The target is the UPF0102 protein DB30_00396 from Myxococcota.

Target sequence: MSKHDTRKRGRAGEDQAAALLLERGLEILDRNVTCAGAELDLIARDGETIVFVEVRSRADDLRGHPLETIDARKRSRLRRGATGWLVQRDLWERVPVRFDVVTLVGEHIQWLQDAF

Starting nanobody, numbered sequentially along the chain: EVQLVESGGGLVQPGGSLRLSCAASGFTISTANIAWFRQAPGKEREGVSGISLSAGRTYYADSVKGRFTISSDNAKNTVYLQMNSLRPEDTAVYYCARNLIVEINGRVHTRVLYWGKGTLVTVSS

The predicted pose of the binder on its target:
Amino acid sequence: MSKHDTRKRGRAGEDQAAALLLERGLEILDRNVTCAGAELDLIARDGETIVFVEVRSRADDLRGHPLETIDARKRSRLRRGATGWLVQRDLWERVPVRFDVVTLVGEHIQWLQDAF
Amino acid sequence: EVQLVESGGGLVQPGGSLRLSCAASGFTISTANIAWFRQAPGKEREGVSGISLSAGRTYYADSVKGRFTISSDNAKNTVYLQMNSLRPEDTAVYYCARNLIVEINGRVHTRVLYWGKGTLVTVSS
């Protein structure tokens, strides 16, 4: 149940993350897509680079850091999903790719670019 | 509806003290970032002090460090600014604001979501 509940609670955080990306000049390409068995939160374009953004919304984690809590299994799933998304669009190995993490704790947004 | 109502401003002599209050409604300050700004006549609005209750952090502009103290009372949903050793250059309209803190690769800047209406502080002989 926590996976599904996390997705629902993360919707408001995803809207905030998307707004920040747009404000910083990125273009939003997709949201909340499942690809190759992995859920991709936000997919954006930053110039020529396709950016896969993992959004984390934590109400009670005042000391958490995104990199410290993203385990290798989660990163592997996200890379697999990203590859699938790129292949579907004939972009695999044709564009630069980046993985970002956006963490929201209360009214603090932390955006770590090129996080893994 | 989100509201921020400042109070406690007034006329005070140099070296005196005032305590400003920022009463919040429409949201719970315990998960918010609240800051005080001020605007002197003919100048741009500037940040004075802030508190991030979710992060447990406070900050102060260099010009007020050691003289001003920001605090909160979650039960009253209110943020305070204790201003001591007041100087004529502290004369300004003081505004309470609800902020979004944005940190990109470790670099922090603040964006105001909502402004209060302001309270006038005059420091004069």
């Amino acid at each position: 149940m926590s996976k599904h509940d996390t997705r629902k609670r993360g919707r408001a955080g995803e809207d905030q993350a998307a707004a920040l990306l747009l404000e910083r000049g990125l273009e939003i390409l997709d949201r909340n897509v499942t690809c190759a068995g992995a859920e991709l939160d936000l997919i954006a374009r930053d110039g020529e680079t396709i950016v896969f953004v993992e959004v984390r919304s934590r109400a009670d984690d005042l000391r958490g850091h995104p990199l410290e809590t993203i385990d290798a299994r989660k990163r592997s799933r996200l890379r697999r999903g990203a590859t699938g998304w790129l292949v579907q669009r004939d972009l695999w190995e044709r564009v630069p790719v980046r993985f970002d993490v956006v963490t929201l704790v209360g009214e603090h947004i932390q955006w770590l670019q090129d996080a893994f | 509806e989100v509201q921020l109502v400042e109070s406690g401003g007034g006329l005070v002599q140099p070296g005196g003290s005032l305590r400003l209050s920022c009463a919040a409604s429409g949201f719970t300050i315990s998960t918010a970032n609240i800051a005080w700004f001020r605007q002197a006549p003919g100048k741009e609005r500037e940040g004075v002090s802030g508190i991030s209750l979710s992060a447990g952090r406070t900050y102060y502009a260099d010009s007020v460090k050691g003289r001003f103290t920001i605090s909160s009372d979650n039960a009253k949903n209110t943020v305070y600014l204790q201003m001591n050793s007041l100087r004529p250059e502290d004369t300004a309209v003081y505004y309470c604001a609800r902020n979004l803190i944005v940190e990109i690769n470790g670099r922090v800047h603040t964006r105001v979501l909502y402004w209060g209406k302001g309270t006038l502080v005059t420091v004069s002989s």

All structures and binding outcomes here are computer predictions, not measurements.

True or false: Arg98→Ile and Ile101→Leu, both in the binder's CDR3, would boost predicted affinity. False; it falls sharply, and the model finds no reliable placement for the binder. In the starting design, which remains our reference, Arg98 forms a salt bridge with target Glu107. Ile101 makes backbone hydrogen bonds with target Glu107 and Ile109 and rests against target His108. Isoleucine cannot supply arginine's charge, but either substitution could be responsible.

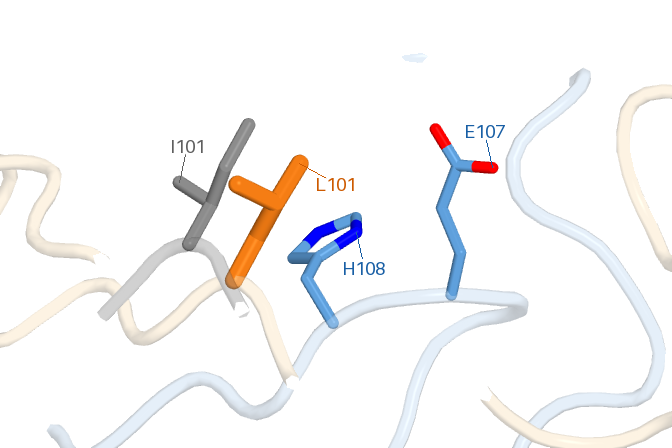
Ile101→Leu beside target Glu107 and His108, with the old side chain gray, the new one orange and target residues blue. The close-ups each come from a single predicted structure, whose polar contacts are dashed; a bond that most other predictions lack is treated as absent in the text.

If Arg98→Asn and Asn105→Leu, both in CDR3, were the only differences from the reference, would predicted binding stay the same? No, it would drop steeply, leaving no dependable pose. Asn105 normally pairs backbones with target Trp111 and hydrogen-bonds to target Gln113. Leucine's side chain cannot hydrogen-bond and asparagine at 98 is uncharged, so two polar attachments are at risk together.

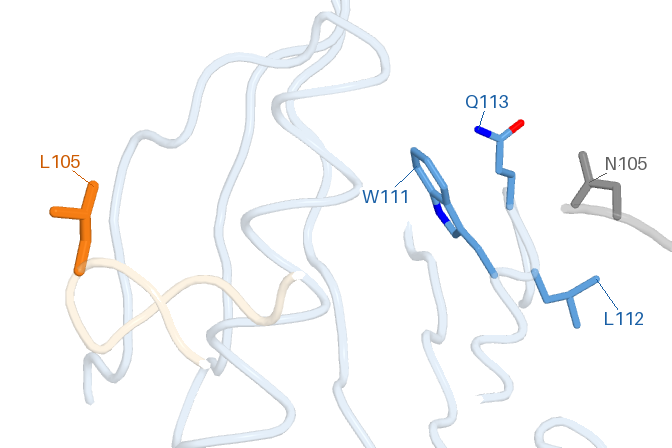
Asn105→Leu overlaid on the earlier pose, near target Trp111, Leu112 and Gln113.

Does Ile101→Thr undermine the reference's modelled binding? Yes, severely, and the binder's position becomes uncertain. Threonine keeps isoleucine's branched shape but is smaller and more polar. This design may depend on the larger side chain lying against target His108.

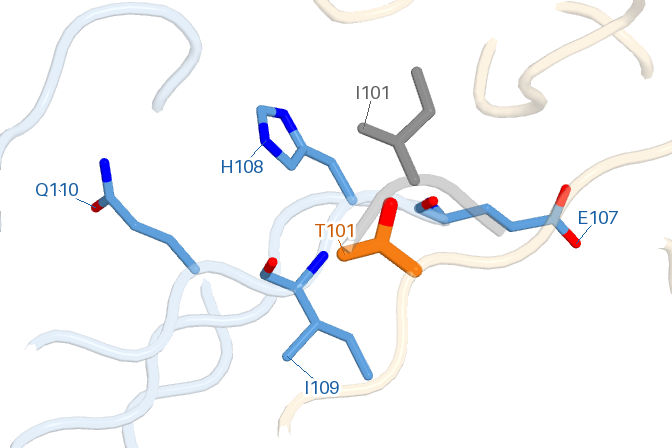
Ile101→Thr overlaid on the earlier pose, with target Glu107, His108, Ile109 and Gln110.

True or false: Ser54→Ala, in CDR2, would raise predicted affinity. True, and this variant becomes the reference. Serine only grazes target Leu62 and Val105, whereas alanine settles against that valine. Dropping a hydroxyl plausibly suits such nonpolar neighbours. The gain comes even though binder Arg111 loses its packing against target Glu23.

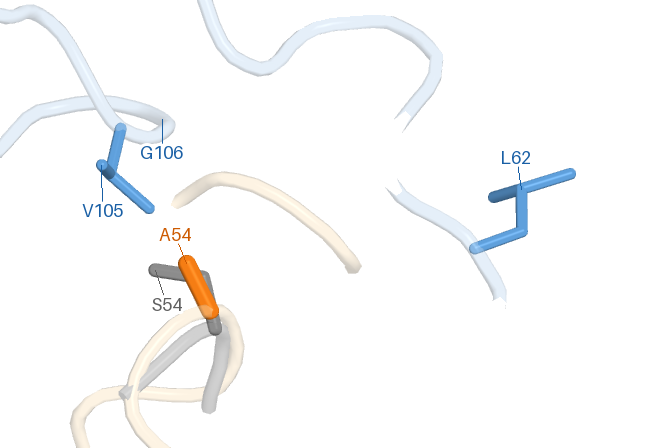
Ser54→Ala with target Leu62, Val105 and Gly106.

With Leu100→Phe and Leu113→Gly in CDR3, would computed binding hold steady? No, it would weaken greatly, with no convincing complex. Both leucines lean on target Glu107, and Leu100 also reaches target Ile109. Phenylalanine may crowd this spot while glycine leaves a gap, but the pair cannot separate those effects.

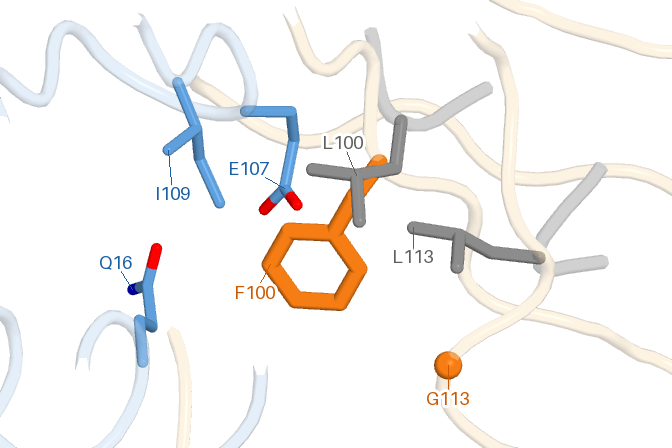
Leu100→Phe and Leu113→Gly near target Gln16, Glu107 and Ile109.

Does Leu100→His alone erode the predicted interaction? Yes, heavily, and no trustworthy pose emerges. Like phenylalanine, histidine puts a flat ring where leucine fits against target Glu107 and Ile109, and it adds polarity too. The site seems to prefer an aliphatic side chain.

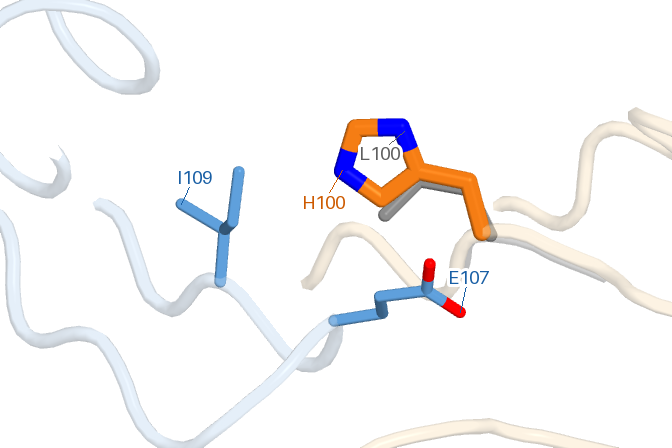
Leu100→His beside target Glu107 and Ile109.

True or false: Ala32→Leu in CDR1, together with Ile104→Pro in CDR3, would improve predicted affinity. False; it plunges, and the model cannot place the binder with confidence. Ala32 only brushes target Glu107, while Ile104 nestles against target Arg24 and Trp111. Proline could distort the backbone pairing on either side of it, though leucine's extra bulk may also matter.

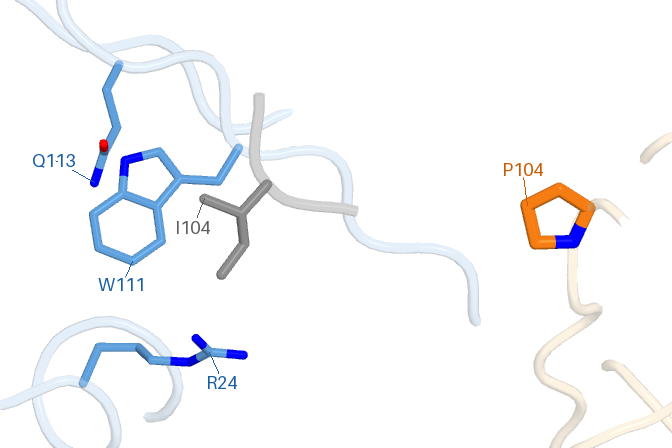
Ile104→Pro overlaid on the earlier pose, with target Arg24, Trp111 and Gln113.

If Arg98→Leu were the sole change, would modelled binding be preserved? No, it would fall a long way, without a settled pose. Arg98 both lies against target Glu107 and pairs with its negative charge. Leucine offers only nonpolar surface, which suggests that the charge matters.

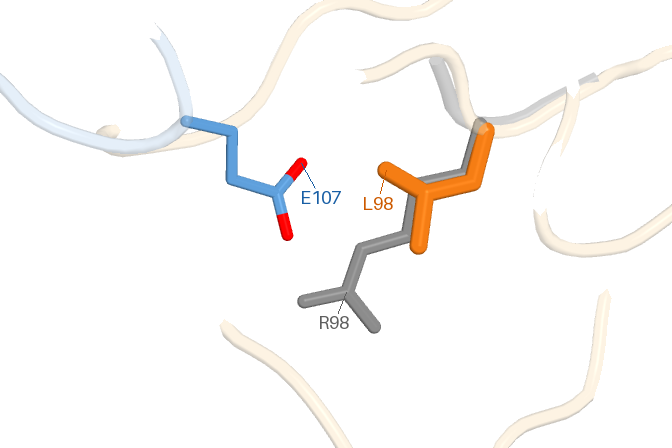
Arg98→Leu overlaid on the earlier pose, beside target Glu107.

Do Ala54→Val in CDR2 and Leu113→Asn in CDR3 undercut the reference's predicted binding? Yes, badly, leaving the binder's placement in doubt. Valine may be too large where alanine meets target Val105, or polar asparagine may be a poor replacement for the leucine against target Glu107. Neither is tested alone.

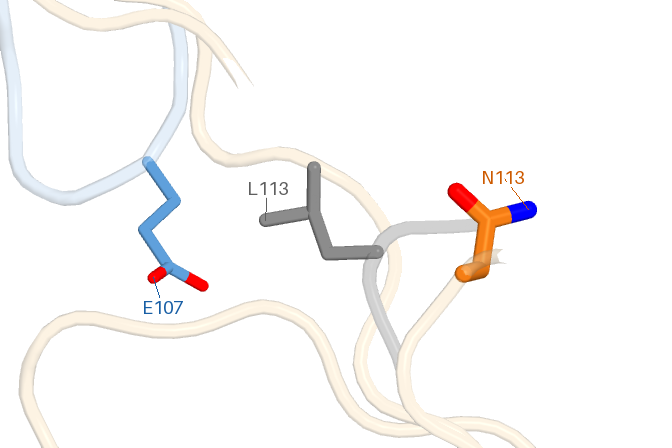
Leu113→Asn overlaid on the earlier pose, beside target Glu107.

True or false: Arg98→Thr would strengthen predicted binding. False; it declines drastically, with no reliable arrangement of the two proteins. Short, neutral threonine cannot recreate the salt bridge to target Glu107. Polar and nonpolar replacements now fare alike, pointing to arginine's charge and reach.

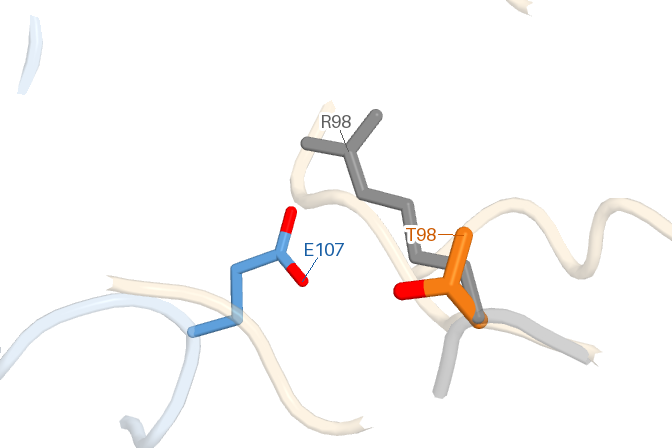
Arg98→Thr overlaid on the earlier pose, beside target Glu107.

If Asn105→His were the only difference, would expected binding be unchanged? No, it would be much weaker. Histidine keeps the backbone pairing with target Trp111 and still touches target Gln113, but both hydrogen bonds to that glutamine disappear. Asparagine's amide appears to have a geometry the ring cannot match.

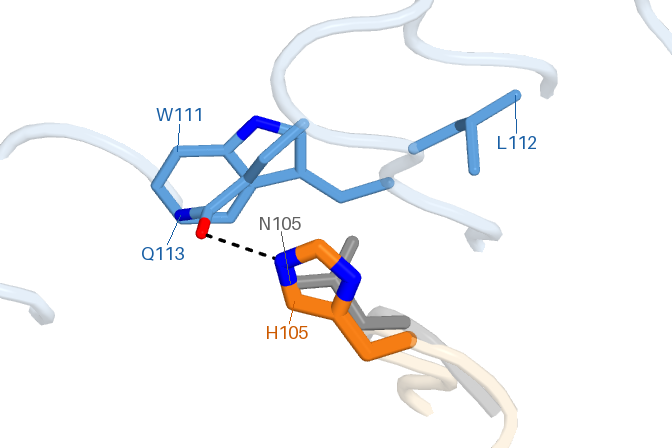
Asn105→His with target Trp111, Leu112 and Gln113.

Do Asn33→Ser in CDR1 and Ala55→Val in CDR2 undermine the modelled interaction? No, they build on it, and both pass into the new reference. Asn33 hydrogen-bonds to the backbone of target Glu107, while Ser33 bonds to that residue through its own backbone. Ala55 has no consistent contact, but valine reaches target Leu62 and His108. The added nonpolar contact is a plausible benefit, although the credit belongs to the pair.

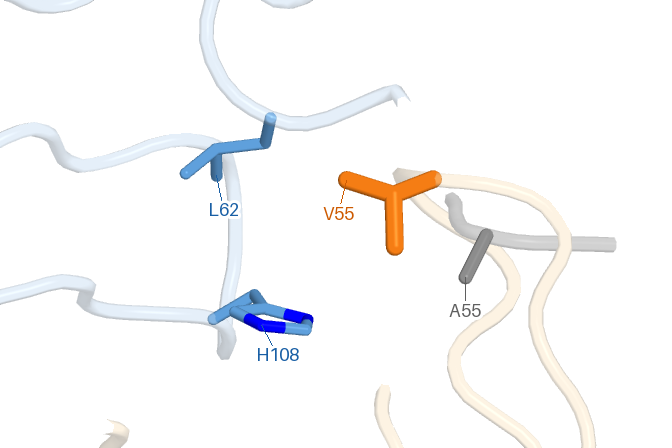
Ala55→Val with target Leu62 and His108.

True or false: Asn99→Leu, in CDR3, would lift predicted affinity. False; it stays about level, and the reference keeps asparagine. Either residue only skims target Glu107, so this side chain probably contributes little directly. Binder Val102 picks up a contact with target Ile109, to no clear advantage.

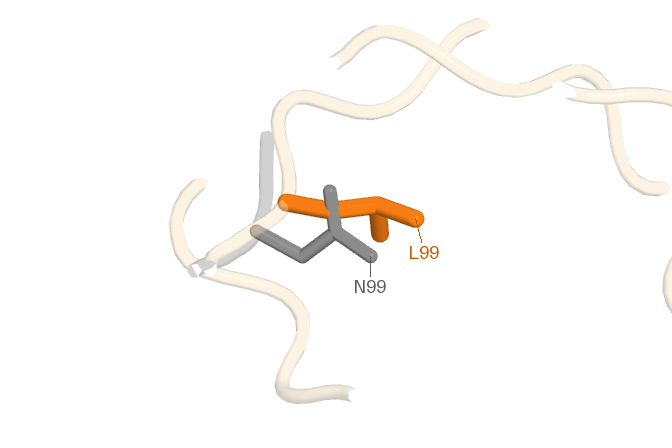
Close-up of Asn99→Leu, with no target residue near enough to be drawn.

With Arg57→Met in CDR2 and Ile104→Pro in CDR3, would computed binding stay where it is? No, it would decrease substantially. Methionine trades arginine's hydrogen bond to the backbone of target Leu62 for contact with target His108. Proline hardly reaches target Arg24, Trp111 and Gln113, all of which isoleucine presses against, and neighbouring binder Asn105 loses a hydrogen bond to that glutamine. Proline is the likelier cause, though it is never tested alone.

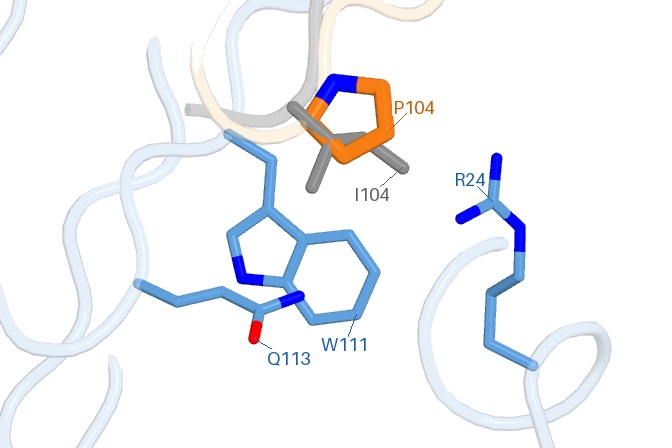
Ile104→Pro with target Arg24, Trp111 and Gln113.

Does Ile101→Thr undermine predicted binding in the current reference? No, this time it improves it, and the variant becomes the reference. Threonine keeps the backbone bonds to target Glu107 and Ile109. It gives up packing against target His108, which binder Ser52 now takes on.

The same substitution was very damaging before Ser33, Ala54 and Val55 arrived. Perhaps, with Val55 also supporting target His108, the larger isoleucine is no longer needed. The contacts do not fully explain the gain, but the reversal shows how much a substitution's effect can depend on its surroundings.

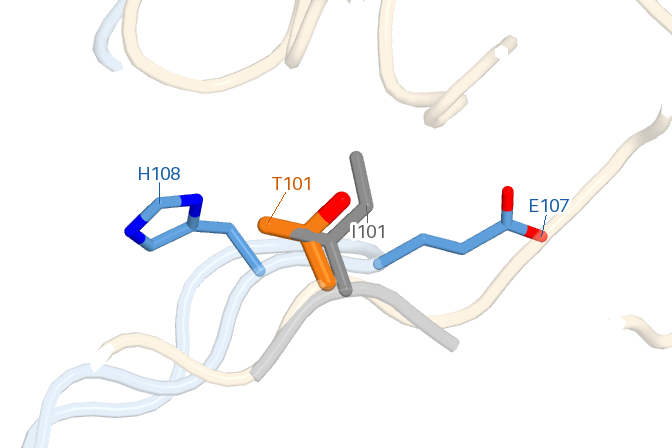
Ile101→Thr beside target Glu107 and His108.

True or false: Arg57→Lys in CDR2 and Asn99→Val in CDR3 would boost predicted affinity. True, and both are kept. In this reference Arg57 only grazes target Leu67, His108 and Gln110, and lysine lightly touches the last two. Position 99 stays at the fringe of target Glu107. These contacts explain neither the improvement nor which substitution drives it.

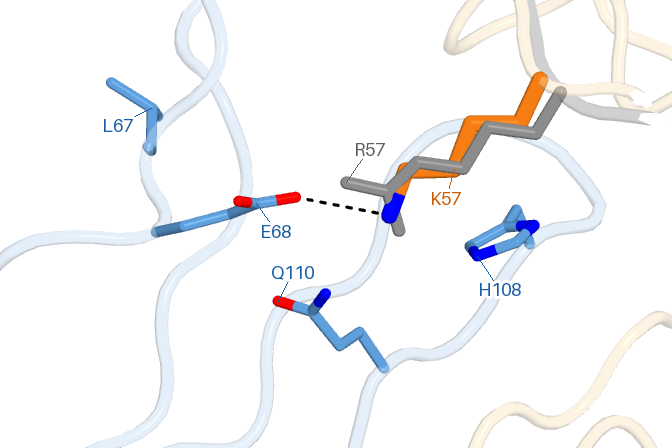
Arg57→Lys with target Leu67, Glu68, His108 and Gln110.

That variant is the best overall, with a confidently modelled interface and predicted binding far better than the starting design's. It carries Asn33→Ser, Ser54→Ala, Ala55→Val, Arg57→Lys, Asn99→Val and Ile101→Thr.

Final sequence: EVQLVESGGGLVQPGGSLRLSCAASGFTISTASIAWFRQAPGKEREGVSGISLAVGKTYYADSVKGRFTISSDNAKNTVYLQMNSLRPEDTAVYYCARVLTVEINGRVHTRVLYWGKGTLVTVSS

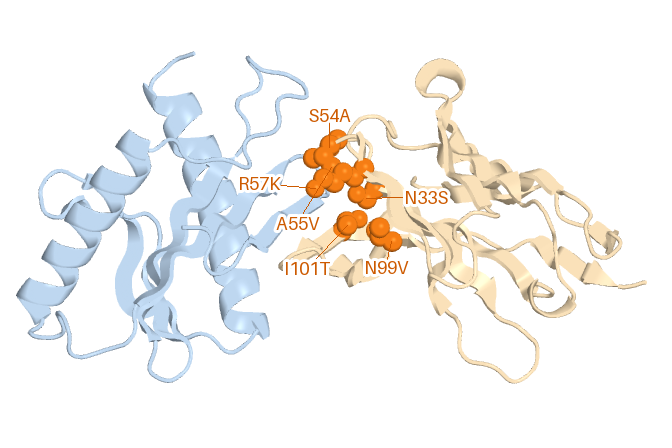
The final complex, with the target pale blue, the binder pale orange and side chains that differ from the start as orange spheres.

For this target, the predictions favor a CDR3 that lies along the exposed strand, with binder residues 101, 103 and 105 pairing backbones with target Glu107, Ile109 and Trp111. Target Glu107 is the hub, held by the positive charge of binder Arg98, the aliphatic Leu100, and hydrogen bonds from Thr31 and Ser33. Further along, the models favor hydrophobic Ile104 against target Arg24 and Trp111, and the amide of Asn105 at target Gln113. Binder Val102 against target Leu20, Glu103 at target His108 and Arg111 at target Glu23 also contribute contacts, but are never varied.

In CDR2, the predictions favor compact nonpolar residues, Ala54 and Val55, around target Val105 and His108. Threonine at 101 is favored only in the design carrying these and Ser33, and in the final model it too rests against target His108. Position 99 appears tolerant.

The predictions argue against neutral residues at 98, a ring at 100 and loss of the amide at 105. Proline at 104 and replacing Leu113 also look risky, although that evidence comes only from paired substitutions.